Researcher: What is the starting design, and how does it sit on its target, an HK97 gp10 family phage protein from Streptosporangiaceae?

The target sequence, possibly a single domain, is: MADVQVGALVVALEGYGRRASDGARAAADVMALASEREIKTTLRTYTHSKGTLTPSPPGSPPALVSGGLRRSVKARRPRQTGAARWEAHTAPSIEYSRIQELGGWTGRGHLSYLPPRPYVGPSHIRLMASGELERQARAAFAAKVGLT

The starting binder is: QSSSWDEYIAALQKNADRLKARDDPESQTAAAKIDQFMEEARELAENPDRPTRIAANLFLSGLPEIVEKFEQ

Structure prediction before any mutation:
């Protein structure tokens, strides 16, 4: 390479590093937002009247009654975990949300069994299988780094 | 998809090696930047989390175009 061309390459690589970090942040953000939307859609699978005592079938998502679990699902702001690495999380914030996903023993002395009613895991599986998560992440990244 | 990844890495390694063979400081700096980006992408790709592996592929996908603008 000519010396002038190499100097321009160094500048371009430095610029790419800055834009790539911004792009990774944007990609993490849209992936978290896409996850929030998909999880909220999954939580509409079963809708029960207020006061209904019958839960959704085991293995199916929790029934939508008051909407508290669904409204608690939030995409969190991306956090930087490396020079060009950003991570974001989407999760419900209600205390009982984890036992709905995983199941487990509950009640006094942990004597009652609650079967799993997953909603986060299946939502991510559908997003990955559809390619929608990758498509949105790629578009957000490309916009920041100037790729077409 | 390992073939696209392998192609990106091979092209970038070839370019970094050509730059390292030069004596000038700017070529050494450019090679070091390419090496750094490859290492960062490798660290991301070793993560079992699939969104992190998607990010690694996206990060690498932009580098060959930048380097190709300056190849002779």

Modeller: It is a three-helix minibinder of 72 residues, and its placement on the target is uncertain. All structures and binding outcomes here are computed predictions, not measurements. Each variant is compared with the baseline, meaning the best design so far.

Researcher: Suppose someone swaps in S61V/Q72R. Is that an upgrade for binding?

Modeller: No, a predicted downgrade. The binder trades a small polar side chain in helix 3 for a branched hydrophobic one and gains a positive charge at its tail. Neither version has a reliable placement, so contacts cannot explain the loss.

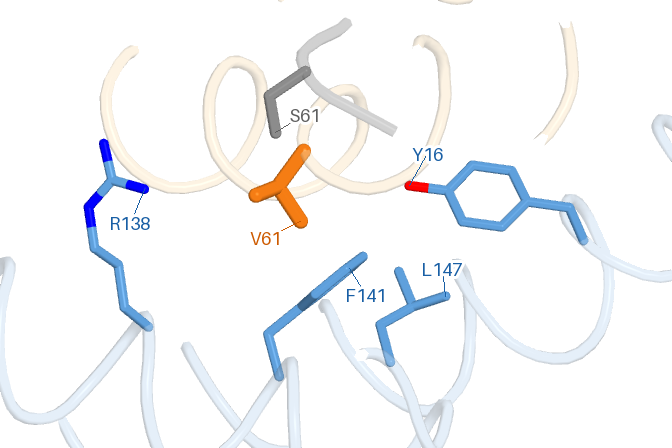
Binder mutation S61V with target Y16, R138, F141 and L147; in close-ups the old side chain is gray, the new one orange and the target's residues blue. Dashes in these pictures mark polar contacts in a single prediction; only those that persist from model to model count as bonds in the text.

Researcher: Weaker or stronger: the binder with L58K/F59M?

Modeller: Weaker, by prediction. Helix 3 loses a leucine to a charged lysine and an aromatic ring to a flexible methionine. Giving up hydrophobic surface may hurt, but the binding position remains unresolved.

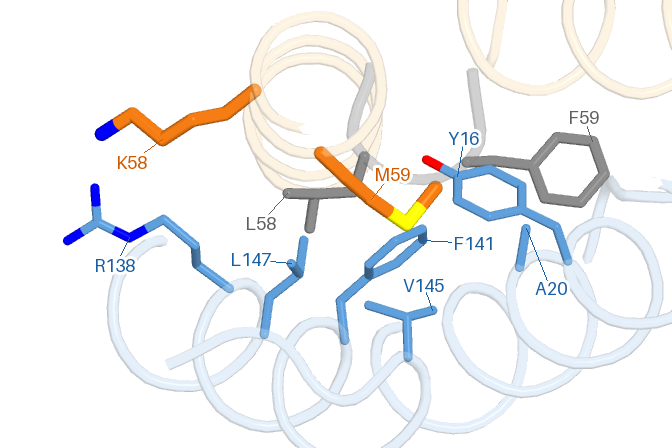
L58K/F59M with target Y16, A20, R138 and F141, the old binder laid onto the new pose.

Researcher: How would binding shift if the binder took on F37D?

Modeller: It would likely weaken in the predictions. A large hydrophobic ring in helix 2 becomes a short acid, which is costly to bury and favors helices less. Without a dependable pose, those are only possible reasons.

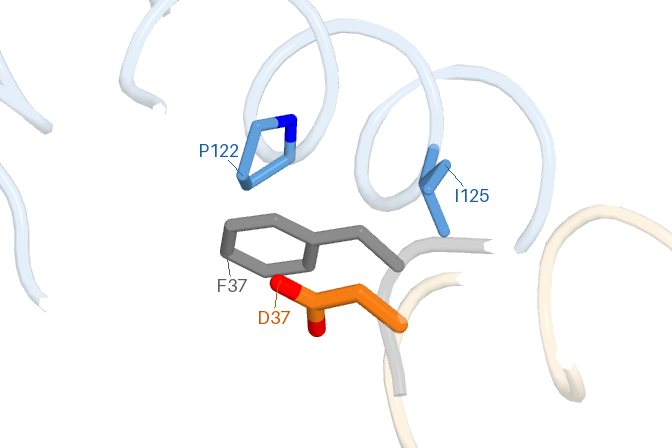
F37D with target P122 and I125, the old binder laid onto the new pose.

Researcher: Which better describes A30K/E40F: a stronger binder than the baseline, or a weaker one?

Modeller: A weaker one, as modelled. Both mutations are in helix 2, where a small alanine becomes a long cation and an acid becomes an aromatic ring. The binder still has no clear place to sit, and the two effects cannot be separated.

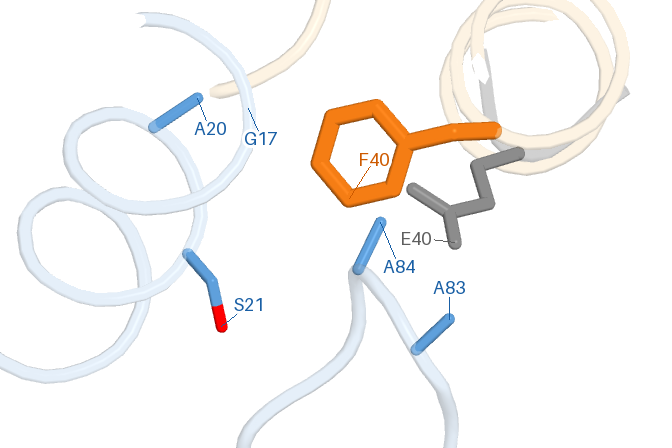
E40F with target G17, A20, A83 and A84, the old binder laid onto the new pose.

Researcher: Would L19V/E71F be an upgrade?

Modeller: No, more of a wash in predicted binding. It shortens a hydrophobic side chain in helix 1 and puts a ring in the tail, leaving the placement unsettled. The starting design remains the baseline.

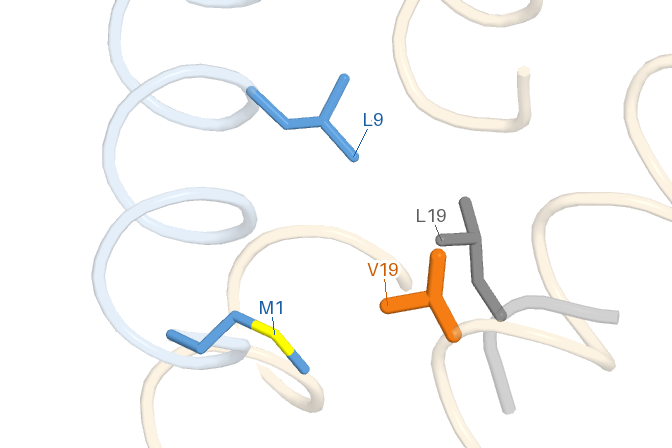
L19V with target M1 and L9.

Researcher: Weaker or stronger with A55I?

Modeller: Much stronger, the prediction says, and the binder now takes a defined position. In helix 3, I55 nestles against the target's A24, A28 and M31. Alanines leave room on a helical surface, and isoleucine plausibly fills hydrophobic space that the binder's own alanine could not reach. This single mutation is carried forward as the new baseline.

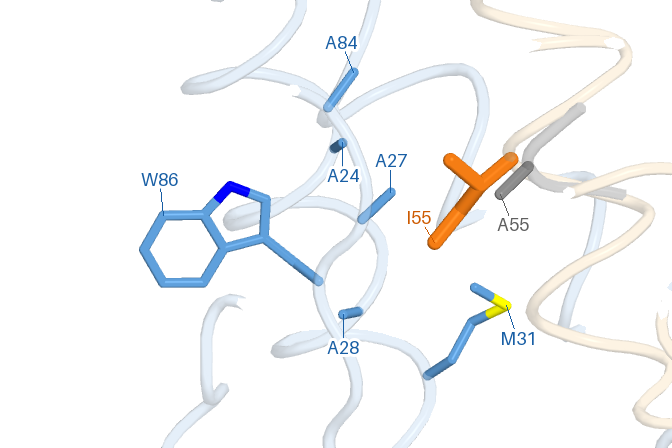
A55I with target A24, A27, A28, M31, A84 and W86.

Researcher: How would binding shift with L44M/K69R added?

Modeller: It is predicted to strengthen. In helix 2, M44 rests against target R85, as leucine did. Position 69 in helix 3 has no consistent target contact as lysine or arginine. The visible gain is at binder E40, which now lies against target A83 and hydrogen-bonds to the backbone of A83 and A84. Flexible methionine might let that part of the helix settle against the target's loop, but neither mutation can take the credit alone. Both join A55I in the baseline.

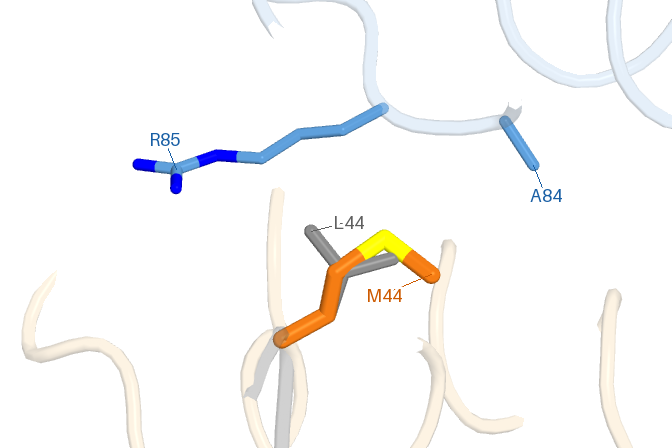
L44M with target A84 and R85.

Researcher: Is P51E/E71M a stronger binder than that baseline, or a weaker one?

Modeller: Neither; it is expected to bind equivalently. Binder P51, early in helix 3, touches target M31. Glutamate keeps that contact, reaches L133 and hydrogen-bonds to H124. In the tail, M71 just grazes target L9, where E71 had no lasting contact. Meanwhile, binder I54 loses target L133 and binder F70 loses target Q5, so gains and losses may cancel.

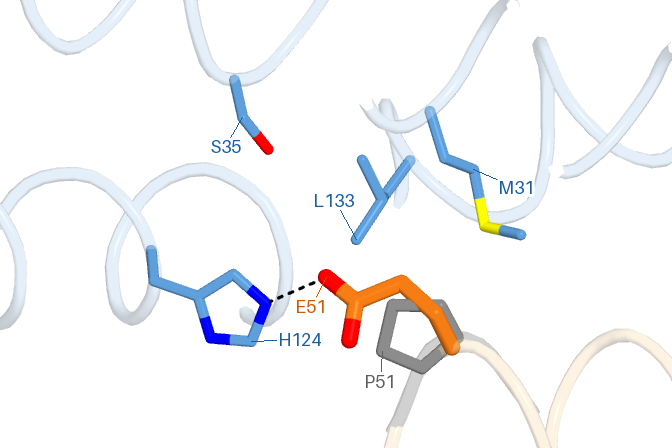
P51E with target M31, S35, H124 and L133.

Researcher: Suppose E26N goes in. Is that an upgrade?

Modeller: No, predicted binding is about level. Binder E26, in helix 2, only skims target D3, V6, G7 and V10. The shorter, neutral asparagine sits more closely against V6 and G7. Removing an acid near D3 sounds helpful, but this edge of the interface seems to matter little.

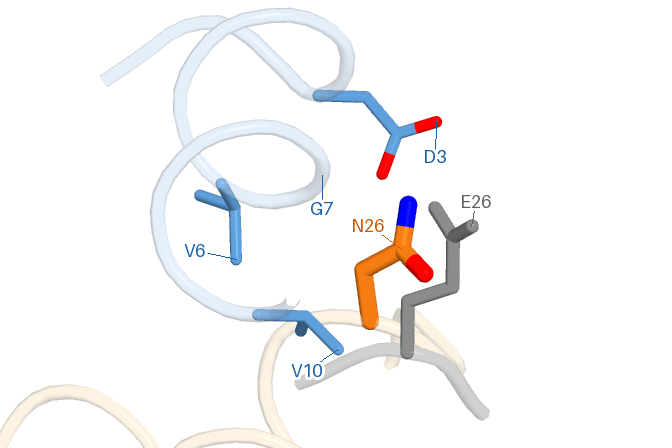
E26N with target D3, V6, G7 and V10.

Researcher: Weaker or stronger: the binder with I66L?

Modeller: Neither, as computed. Binder I66, in helix 3, lies against target A12 and Y16. Leucine keeps both and adds L13, while binder K33 loses target E14 and binder E40 lets go of target A83. The two side chains match in size and hydrophobicity, and either appears to suit this patch.

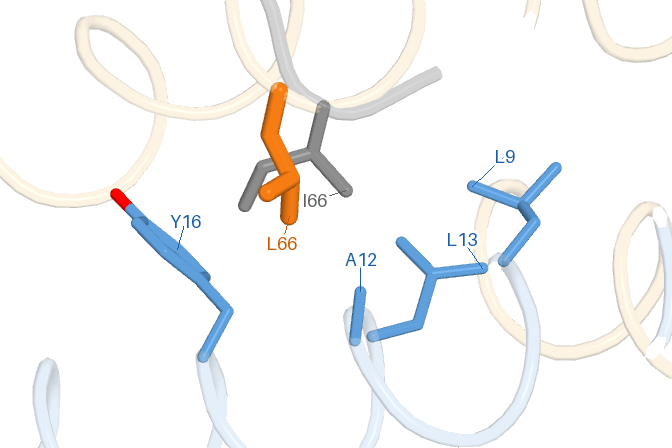
I66L with target L9, A12, L13 and Y16.

Researcher: How would binding shift if the binder took on M44L/I66A?

Modeller: It is predicted to weaken sharply. The restored leucine still touches target R85, but binder E40 loses its contacts with target A83 and A84. Alanine at 66 gives up target A12 and Y16 and only brushes L9. Binder P51 gains target M128 and L133, evidently without making up the difference. Since leucine is tolerated at 66, lost hydrophobic bulk is a plausible cause, though the reversal at 44 may contribute too.

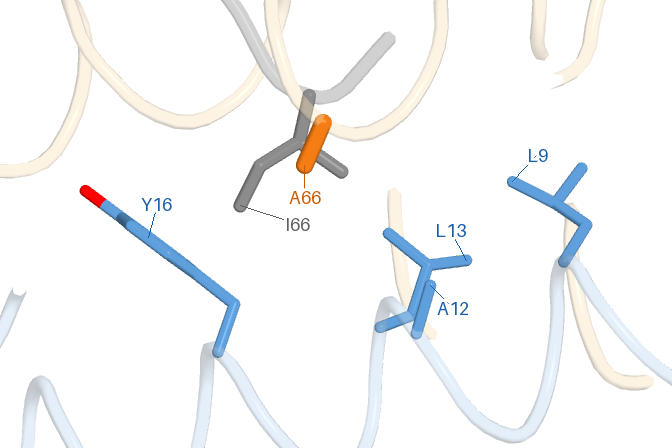
I66A with target L9, A12, L13 and Y16.

Researcher: Which describes P51E/I66L: stronger than the baseline, or weaker?

Modeller: Neither; the predictions put them on a par. E51 retains target M31 and again hydrogen-bonds to H124, while L66 adds L13 to A12 and Y16. As with I66L alone, binder K33 parts from target E14 and binder E40 from target A83. The bond to H124 has now appeared in different combinations without a net benefit.

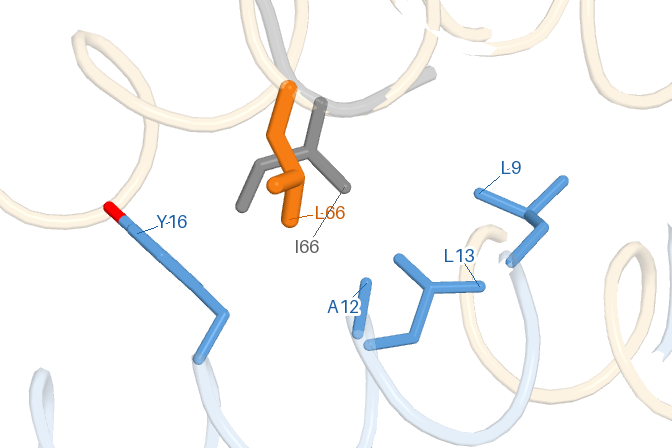
I66L with target L9, A12, L13 and Y16.

Researcher: Would swapping in E26N/F37H be an upgrade?

Modeller: No, a wash in the model. N26 sits against target V6 and G7 and this time hydrogen-bonds to D3. Binder F37 covers target L13 and G17, whereas histidine makes a hydrogen bond to the L13 backbone. Binder M44 gains target A84, and E40 loses its hold on A83 and A84. Histidine keeps a flat ring, which may be why it is tolerated here while aspartate fared poorly in the starting design.

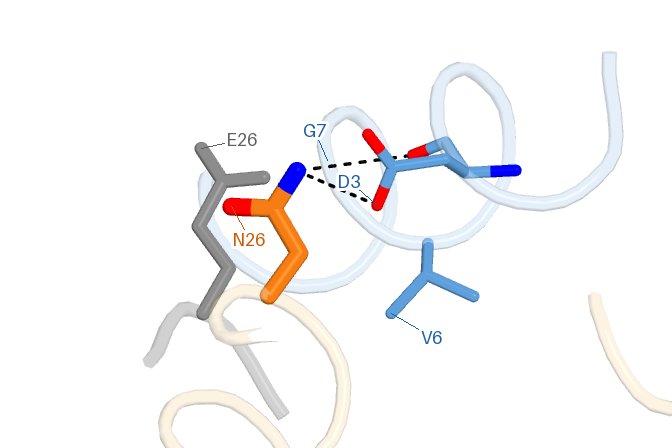
E26N with target D3, V6 and G7.

Researcher: Weaker or stronger with E26N/I66L?

Modeller: Neither, by prediction, just as for each mutation alone. N26 moves in against target V6 and G7, and L66 adds L13 to the A12 and Y16 patch. Binder E40 again loses its bonds to target A83 and A84. Since those can vanish without an overall penalty, they probably do not fully explain the earlier gain from L44M/K69R.

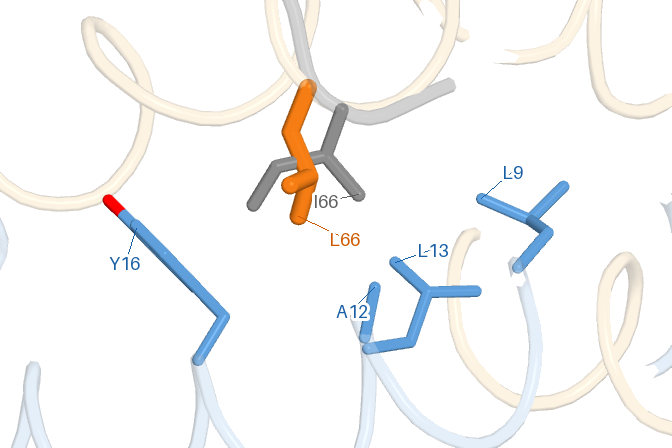
I66L with target L9, A12, L13 and Y16.

Researcher: How would P51I/I54F shift binding?

Modeller: The expectation is that it weakens. I51 extends beyond target M31 to M128, L133 and E134. But binder I54, also in helix 3, lies against target M31, L133 and E134, and phenylalanine abandons these for R138. Binder R50 gains a hydrogen bond to the target's M128 backbone, while E40 loses A83 and A84. The ring may be too bulky for the isoleucine's niche, although neither mutation is isolated.

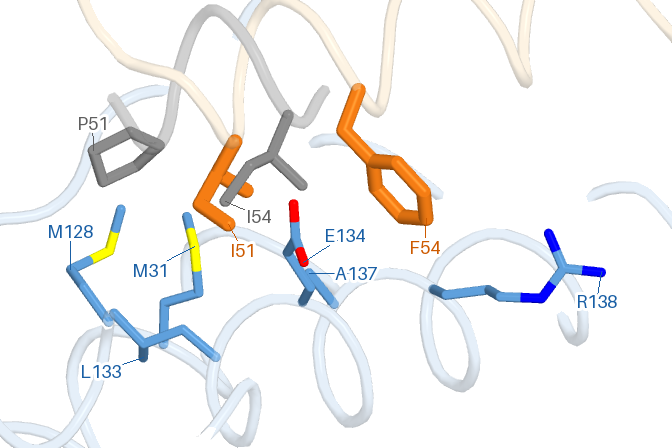
P51I/I54F with target M31, M128, L133, E134, A137 and R138.

Researcher: Is the F70M variant a stronger binder than the baseline, or a weaker one?

Modeller: A weaker one, according to the prediction. Near the end of helix 3, binder F70 spans target Q5, A8 and L9, whereas methionine keeps only L9. A new salt bridge between binder E43 and target R85 does not offset the change. A broad, rigid ring probably covers this stretch of helix better than a narrow, flexible chain.

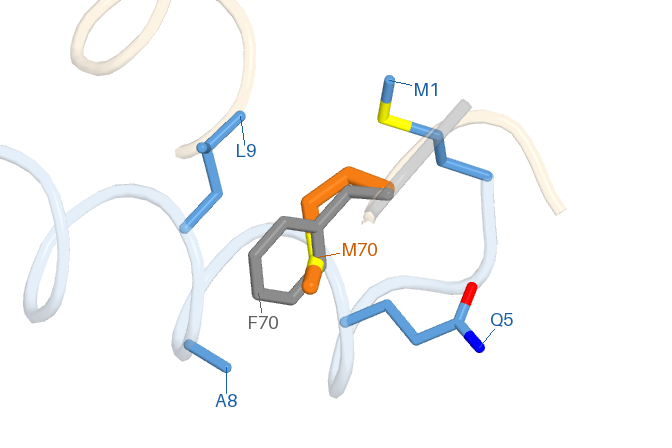
F70M with target M1, Q5, A8 and L9.

Researcher: Which design comes out best overall?

Modeller: The one carrying L44M/A55I/K69R. It is predicted to bind far better than the start, with a confidently modelled interface.

Its sequence is: QSSSWDEYIAALQKNADRLKARDDPESQTAAAKIDQFMEEAREMAENPDRPTRIIANLFLSGLPEIVERFEQ

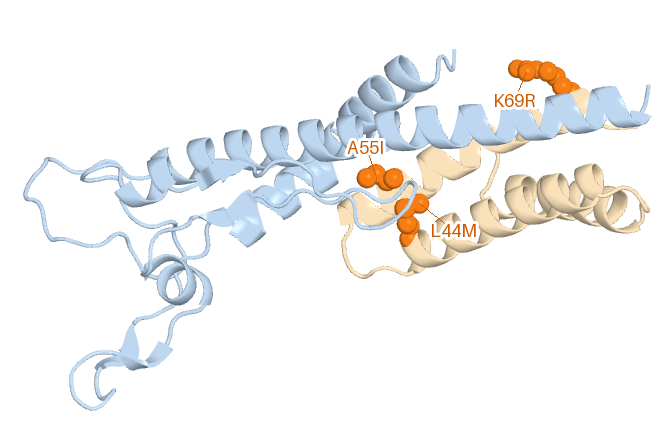
The whole final complex, with the target pale blue, the binder pale orange and the side chains that differ from the start as orange spheres.

Researcher: So what does this target want from a binder?

Modeller: The predictions favor a largely hydrophobic face formed by binder helices 2 and 3. The clearest preference is for isoleucine over alanine at 55, against target A24, A28 and M31. Nearby, binder I54 meets target M31 and L133, and binder L58 meets target A137, R138 and F141. Around target Y16 sit binder F59, L63 and I66, with leucine an equal option at 66. Position 70 favors an aromatic ring over target Q5, A8 and L9.

On helix 2, binder K33, I34 and F37 gather on target L13, and histidine appears acceptable at 37. Binder E40 bonds to the backbone of the target's A83 to R85 loop, with M44 alongside. Methionine at 44 and arginine at 69 are favored as a pair.

The predictions argue against aspartate at 37 and methionine at 70. Less directly, because they come with other mutations, they discourage alanine at 66, phenylalanine at 54 and lysine at 58. Extra hydrogen bonds from 26 or 51 bring no net predicted gain, so filling and preserving the hydrophobic contacts comes first.